Engineer: The target is a DUF3846 domain-containing protein from Bacillus, and the binder is a 66-residue minibinder.

Target sequence: MKIKKINWISQEASEAEVIVTDGELEIMCFAQPLNYLKENELLEPIYCLDVSDLVKAELSEYRIEKLDDNFSYSFLGQLIDKRDEKVKVGGLLLELGYNIPGDINEGDFISFNCQRLDIY

Starting binder: GEEELEREIEAVKKALQEAFSQPRPVEVELPNGVMIFDSYSEALFFLKELWKELKEVKREEEEAAQ

Co-folded model of the target and the binder:
């Protein structure tokens, strides 16, 4: 997954909104400072800030829905690493920082919301 | 103990949420004191690694209790 577009909020503070893509899916992320240039590949998972409403999903598919505010998202993705709380949504790799319920295992699809996506 | 560990985990989660809305430098309040970071990305990286470390300690304590 790579940087598709950079929208500077403050160049003086190196604060930016960035579009990250896997070639098909796109998400808007926040960075301060932004340590990437356009077309650079990300070295780390994208961090999901303030995850909520995490449940096991019945559908085995990827979904991304940008909610009505500036940065919030709803996701449907596959838990690929329960210990490190990593989720795959297509070619996008997300890190949740959220306790995975005991009845959800690697390979399961999950639905969740977050307030923002951060890169570092 | 376990209760203290849970408090530390919740404090890190709260610090991650609060770091987003702060001016720079970023101040992070933890049970043992205040840390200051030059940027949000530095604070985020530290806190997420601390989160992982605390969760590993919790898993080890749970396994030892069996």
């Amino acid at each position: 997954m790579k940087i598709k577009k950079i929208n500077w909020i403050s160049q003086e503070a190196s604060e930016a909104e960035v579009i990250v893509t896997d070639g098909e899916l796109e998400i808007m992320c926040f960075a301060q400072p932004l340590n990437y240039l356009k077309e650079n590949e990300l070295l780390e998972p994208i961090y999901c800030l303030d995850v909520s409403d995490l449940v096991k999903a019945e559908l085995s598919e990827y979904r991304i829905e940008k909610l009505d505010d500036n940065f919030s998202y709803s996701f449907l993705g596959q838990l690929i690493d329960k210990r490190d709380e990593k989720v795959k949504v297509g070619g996008l790799l997300l890190e949740l920082g959220y306790n995975i319920p005991g009845d959800i295992n690697e390979g399961d699809f999950i639905s969740f919301n977050c307030q923002r996506l951060d890169i570092y | 103990g376990e209760e203290e560990l849970e408090r530390e985990i919740e404090a890190v989660k709260k610090a991650l949420q609060e770091a987003f809305s702060q001016p720079r430098p970023v101040e992070v309040e933890l049970p043992n004191g205040v840390m200051i970071f030059d940027s949000y990305s530095e604070a985020l990286f530290f806190l997420k690694e601390l989160w992982k470390e605390l969760k590993e300690v919790k898993r080890e304590e749970e396994e030892a209790a069996q």

What is the site like?

Analyst: It is mostly strands and loops, mixing hydrophobic target residues such as F30, Y47 and L49 with charged ones such as E15, E85 and R116. All structures and outcomes here are computed, with nothing measured in a lab.

Engineer: Call the best design so far the baseline. How would Q to K at position 17 in the binder's first helix, with K to Y at position 52 in its second, change the interaction?

Analyst: The start has no reliable placement on the target, so the old contacts are unknown. The predicted interaction stays about the same. The variant is also unplaced, and neither edit is kept.

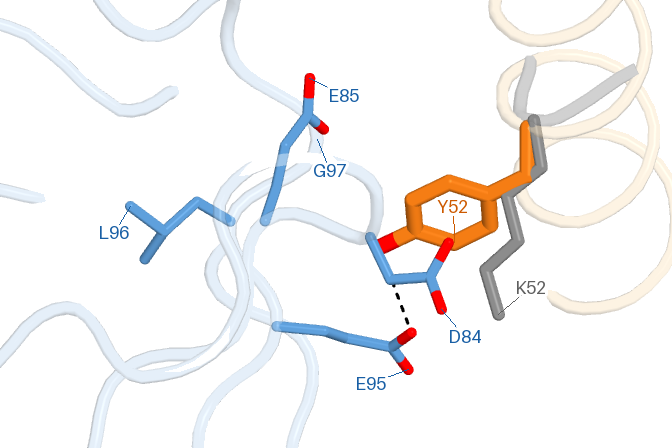
K to Y at position 52 near target D84, E85 and E95, with the old side chain gray, the new one orange and target residues blue. Each close-up shows one of several predicted models, with close polar atoms joined by dashes; some don't hold up in repeat predictions, and the text doesn't count them.

Engineer: Does Q to R at position 17, with F to R at loop position 20, strengthen the binder's hold?

Analyst: No, predicted binding gets weaker. Neither design docks convincingly, so contacts cannot explain why.

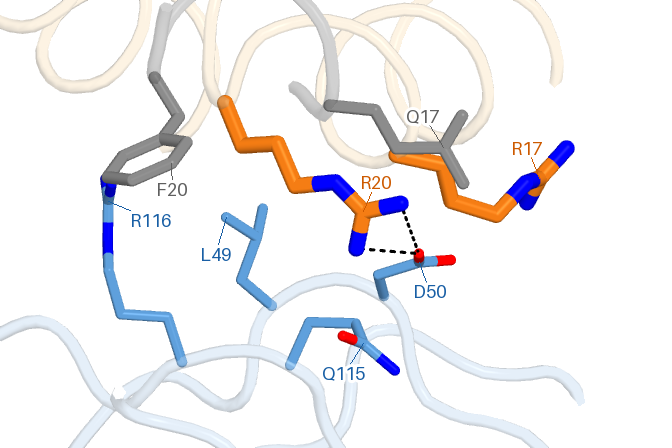
Q to R at position 17 and F to R at position 20, near target L49, D50, Q115 and R116.

Engineer: Describe how the variant with P to Y at loop position 23 binds compared with the baseline.

Analyst: It is predicted to bind far more tightly, and becomes the baseline. The binder now has a definite placement, with its Y23 against target A13. That contact may help, or removing proline may free the loop to fit.

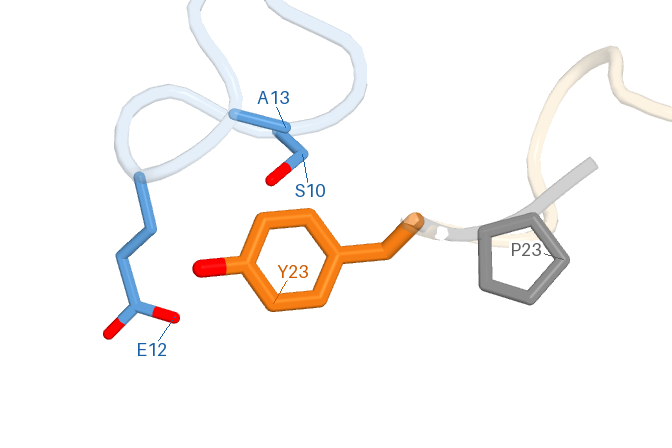
P to Y at position 23 near target S10, E12 and A13, with the old binder laid onto the new pose.

Engineer: How would Y to F at position 40, in the second helix, change the interaction?

Analyst: Binder Y40 hydrogen-bonds to target E15 and, through its backbone, to target Q32. The edit would greatly weaken the modelled interaction, leaving no clear placement. Phenylalanine lacks only the hydroxyl, which suggests the bond to E15 matters.

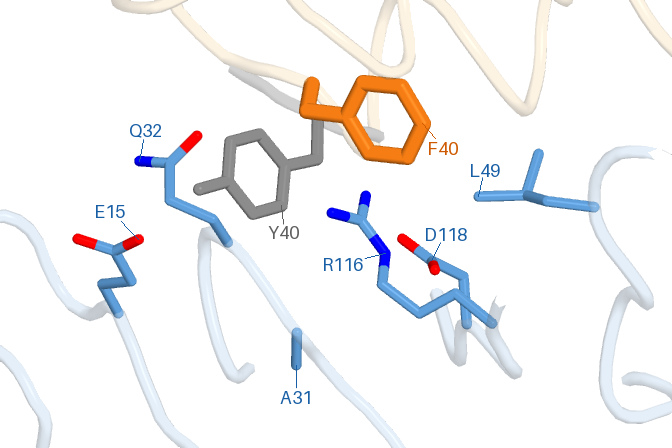
Y to F at position 40, near target E15, Q32 and R116.

Engineer: Does L to Q at position 16, in the first helix, strengthen the hold?

Analyst: Binder L16 rests against target L49, and its backbone hydrogen-bonds to target R116. With glutamine, predicted binding gets much weaker and docking becomes uncertain. A polar amide probably suits that hydrophobic contact poorly.

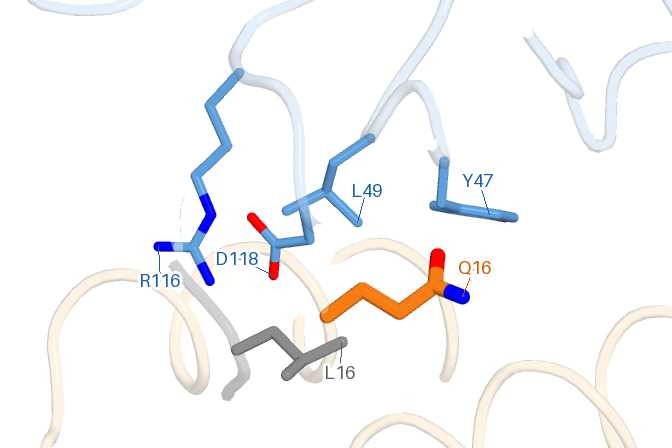
L to Q at position 16, overlaid on the earlier pose near target Y47, L49 and R116.

Engineer: Describe the binding with L to Y at position 16 and S to E at loop position 39.

Analyst: The leucine touches target L49, and the serine target Q32. The variant is expected to bind far more weakly, and has no settled placement. Tyrosine may be too bulky, but the glutamate could also be responsible.

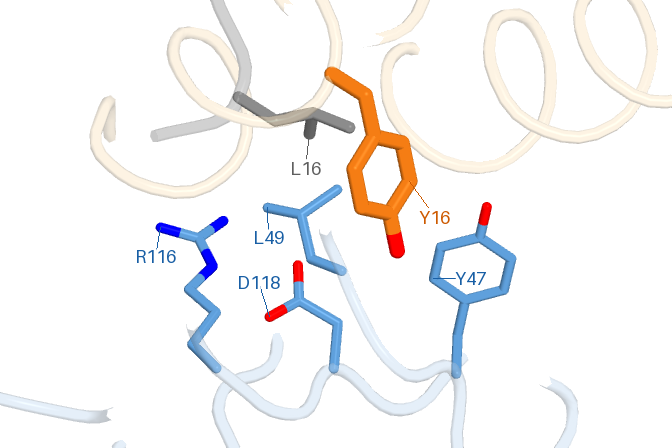
L to Y at position 16, overlaid on the earlier pose near target Y47, L49 and D118.

Engineer: How would D to E at loop position 38 change the interaction?

Analyst: Binder D38 only grazes target Q32, and the prediction shows little change. Glutamate keeps the same charge and marginal contact, which probably explains it. The baseline keeps aspartate.

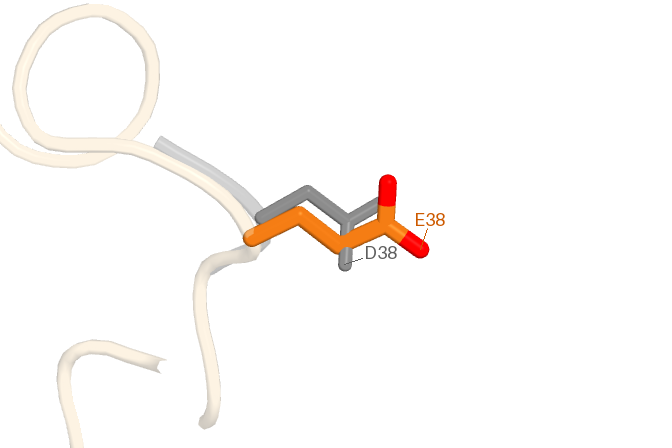
D to E at position 38, with no target residue close enough to draw.

Engineer: Does Q to Y at position 17, with K to Y at position 48 in the second helix, strengthen the hold?

Analyst: Binder Q17 touches target L49 and hydrogen-bonds to target Q115. Binder K48 lies along target Y47, with a salt bridge to target E95 and a hydrogen bond to target Y120. Predicted binding gets much weaker, with no dependable placement. Losing the salt bridge is a plausible cause, though neither edit is isolated.

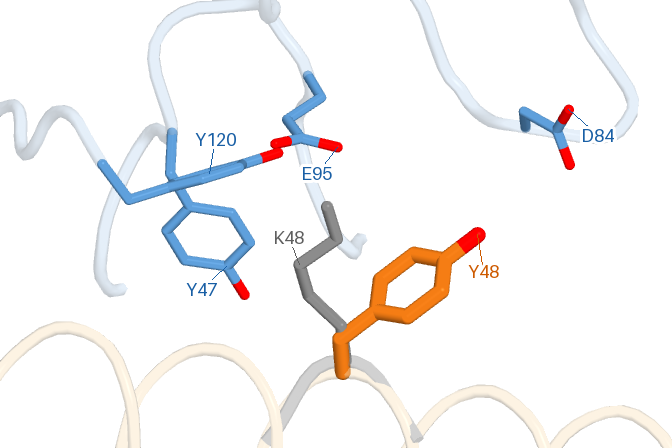
K to Y at position 48, overlaid on the earlier pose near target Y47, E95 and Y120.

Engineer: Describe the binding with F to K at position 45, in the second helix.

Analyst: Binder F45 has no consistent target contact in this baseline. The variant is predicted to bind about as the baseline does, and is not kept. The lysine reaches target Y120, while binder Y23 leaves target A13, hinting that the A13 contact is dispensable.

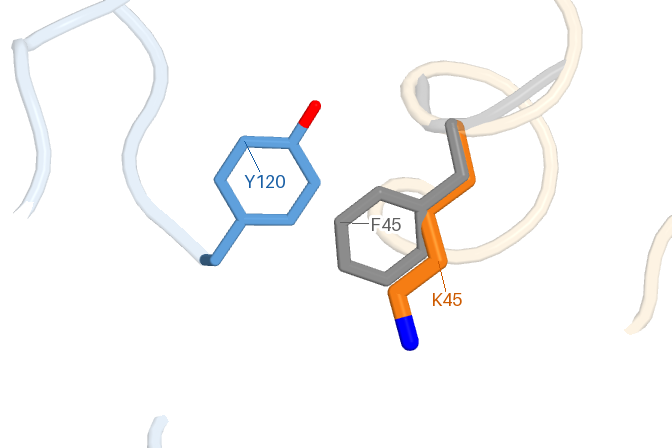
F to K at position 45, near target Y120.

Engineer: How would F to Y at position 20 change the interaction?

Analyst: Binder F20 sits against target I9, F30 and F71. The edit would strengthen the computed interaction, and it is carried forward. Tyrosine keeps those contacts and adds a hydrogen bond to target E17, so its hydroxyl seems to suit the polar edge of this hydrophobic patch.

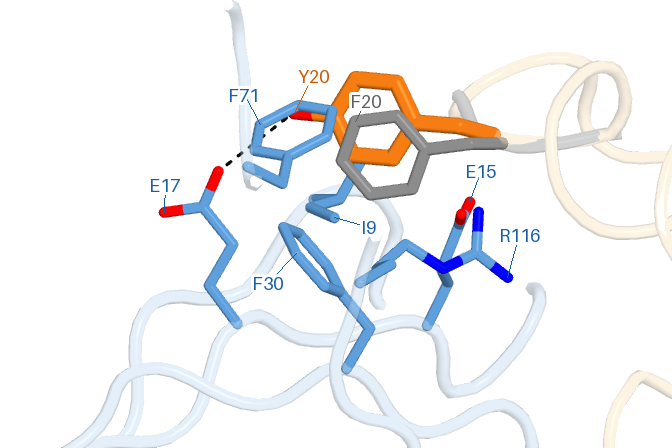
F to Y at position 20, near target I9, E17, F30 and F71.

Engineer: Does L to K at position 16 strengthen the hold?

Analyst: The leucine still meets target L49 in the new baseline. With lysine, predicted binding gets much weaker and the placement is lost. Burying a charge against a hydrophobic side chain is probably costly.

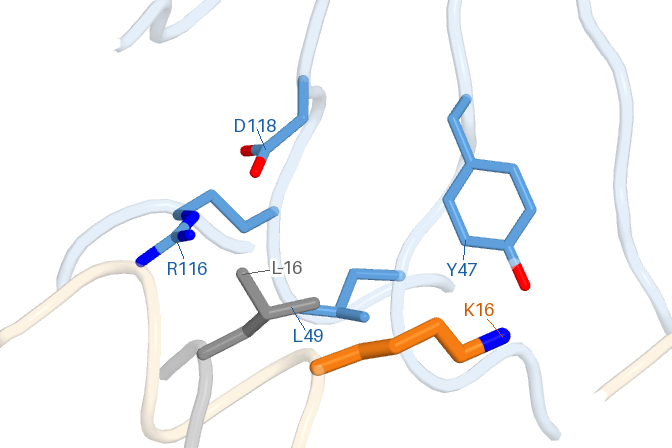
L to K at position 16, overlaid on the earlier pose near target L49, R116 and D118.

Engineer: Describe the binding with W to K at position 51, in the second helix.

Analyst: Binder W51 covers target G97, Y98 and N99 and hydrogen-bonds to target E85. The variant is predicted to bind far more weakly, and cannot be placed reliably. Lysine could pair with E85, but apparently cannot replace the broad, flat ring.

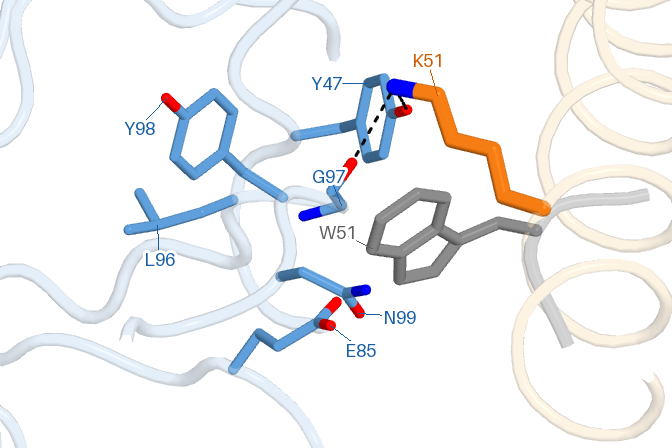
W to K at position 51, near target E85, G97, Y98 and N99.

Engineer: How would N to S at loop position 32, with Y to Q at position 40, change the interaction?

Analyst: Binder N32 makes no lasting contact, while Y40 bonds to target E15 and Q32. The pair would greatly strengthen the predicted interaction, and both edits enter the baseline.

Binder Q40 keeps those bonds and adds one to target R116, and binder S41 gains one to the backbone of target Q32. Some packing is lost: binder Q17, L44 and K48 against target L49, D118 and E95, respectively. Glutamine's amide both donates and accepts hydrogen bonds, which may suit a spot between an acid and a base. Binder S32 still has no steady contact, but its contribution cannot be separated out.

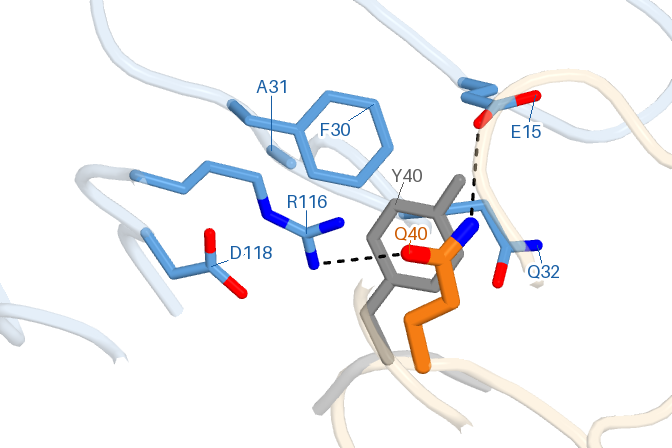
Y to Q at position 40, near target E15, Q32 and R116.

Engineer: Does F to R at position 45 strengthen the hold?

Analyst: In this baseline, binder F45 leans on target Y120. With arginine, predicted binding gets weaker. It also touches Y120, and binder K48 gains packing there, so the contacts don't explain the loss.

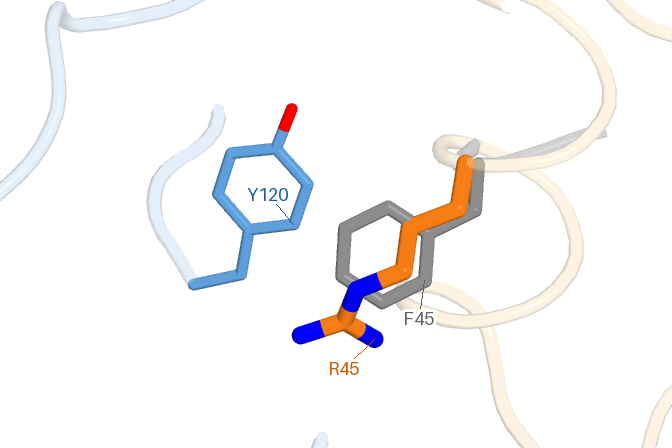
F to R at position 45, near target Y120.

Engineer: Describe the binding with S to Y at position 39 and L to F at position 44, in the second helix.

Analyst: The serine touches target Q32, and the leucine target Y47 and Y120. The variant binds far more weakly in the prediction. The tyrosine adds contact with target P33, and the phenylalanine with target L49 and D118, but binder S41 loses a hydrogen bond to the backbone of target Q32. The larger rings may disturb a close fit, though either edit could be responsible.

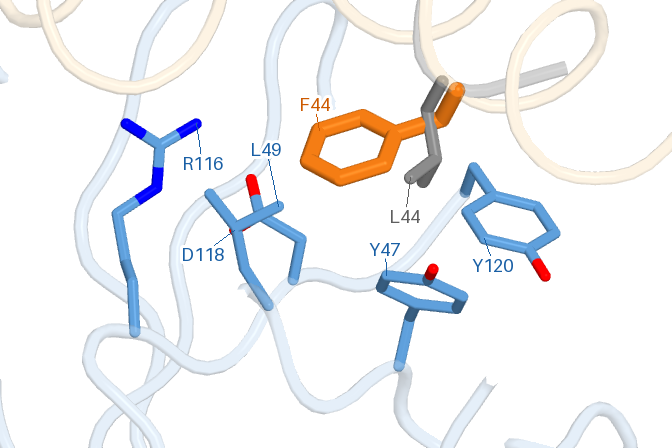
L to F at position 44, near target Y47, L49, D118 and Y120.

Engineer: How would K to R at position 48 change the interaction?

Analyst: The lysine touches target Y47, pairs with target E95 and hydrogen-bonds to target Y120. The edit would weaken the modelled interaction. Arginine keeps all of these and adds packing against Y120, so the contacts offer no clear reason.

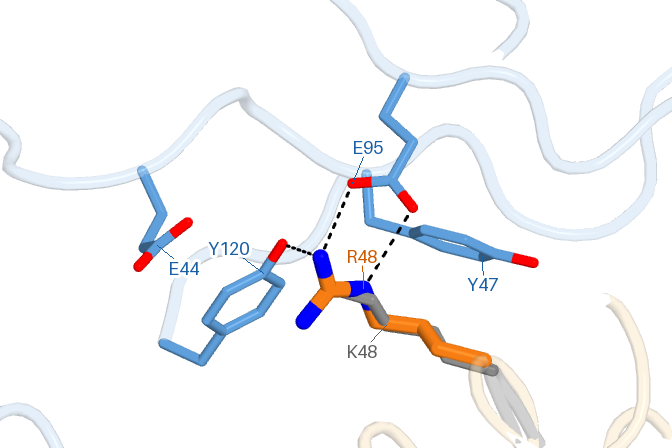
K to R at position 48, near target Y47, E95 and Y120.

Engineer: Does Q to A at position 40 strengthen the hold?

Analyst: The glutamine side chain bonds to target E15 and R116. Without it, predicted binding gets weaker. Alanine retains the backbone bonds to target Q32, and binder Q17 regains target L49, so the missing amide is the likely cause.

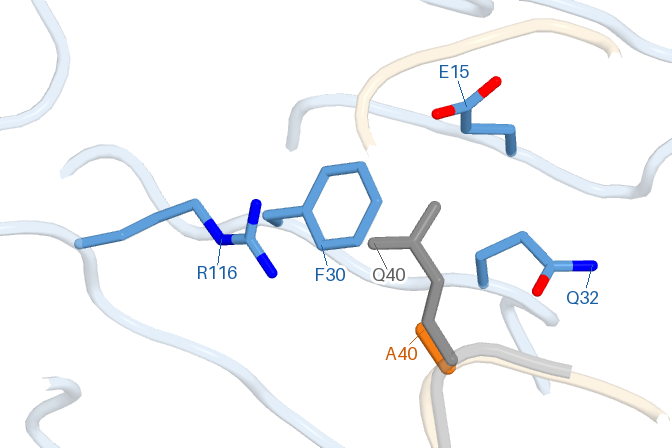
Q to A at position 40, near target E15, Q32 and R116.

Engineer: Describe the binding with Q to T at position 40 and K to W at position 55, in the second helix.

Analyst: Binder Q40 links target E15, Q32 and R116, while binder K55 forms a salt bridge with target E85 and bonds to the backbone of target R83. The variant is expected to bind far more weakly, with its placement unresolved. Threonine may be too short and tryptophan lacks the charge, but their effects cannot be told apart.

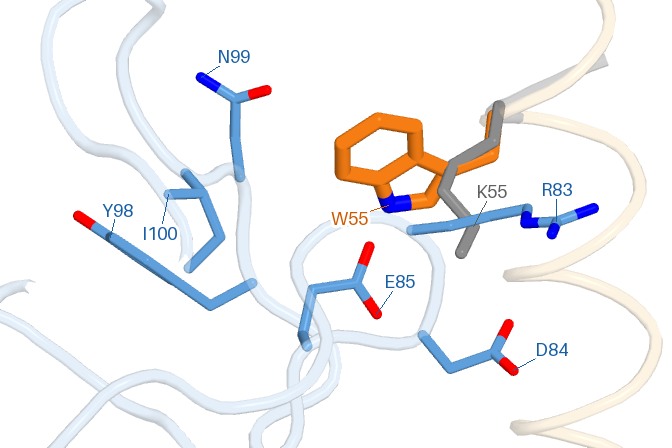
K to W at position 55, overlaid on the earlier pose near target R83, D84 and E85.

Engineer: How would L to I at position 16 change the interaction?

Analyst: Binder L16 lies against target L49, with its backbone bonded to target R116. The edit would greatly weaken the predicted interaction, leaving no trustworthy placement. Isoleucine is similarly hydrophobic but branches nearer the backbone, so shape or helix preference probably matters too.

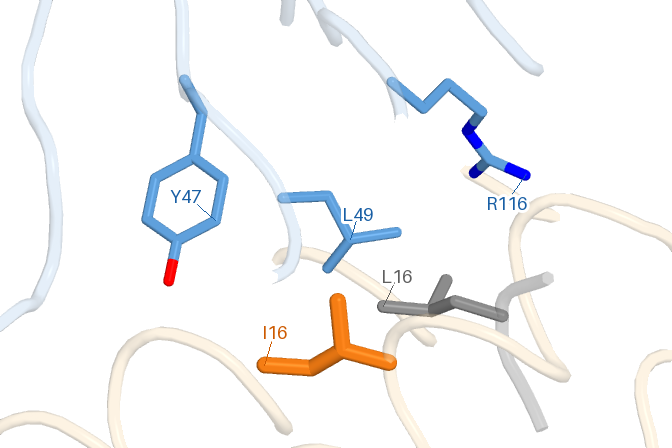
L to I at position 16, overlaid on the earlier pose near target Y47, L49 and R116.

Engineer: Which design comes out best overall?

Analyst: The one combining P to Y at position 23, F to Y at position 20, N to S at position 32 and Y to Q at position 40. Its interface is confidently modelled, and its predicted binding is far stronger than the start's.

Final binder: GEEELEREIEAVKKALQEAYSQYRPVEVELPSGVMIFDSQSEALFFLKELWKELKEVKREEEEAAQ

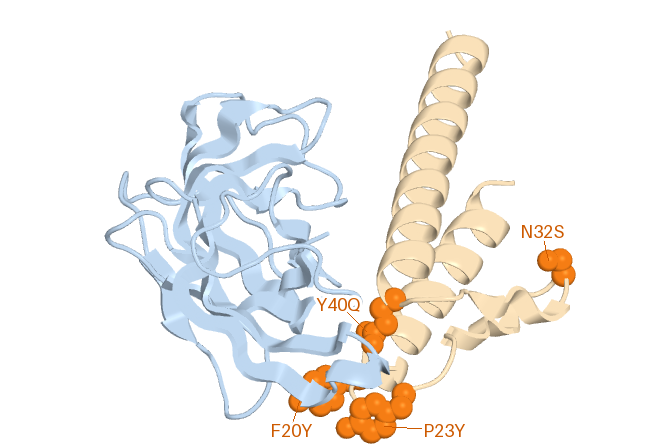
The whole final complex, with the target pale blue, the binder pale orange and side chains that differ from the start as orange spheres.

Engineer: What does this target want from a binder?

Analyst: The predictions favor leucine at binder position 16 against target L49, and tyrosine at 20, covering target I9, F30 and F71 while bonding to E17. They prefer tyrosine to proline at 23, where it ends up against target S10. Position 40 does best with a polar side chain reaching target E15, and the best design's glutamine also reaches target R116.

Further along the second helix, they favor keeping binder L44 and F45 against target Y120, W51 over the target loop around Y98, and K48 and K55 paired with target E95 and E85. The evidence for 44 and 55 comes only from paired edits.

They argue against replacing binder L16 or W51, removing side-chain hydrogen bonding at 40, or enlarging 39 and 44 together. Even similar residues, such as isoleucine at 16 or arginine at 48, can cost predicted binding.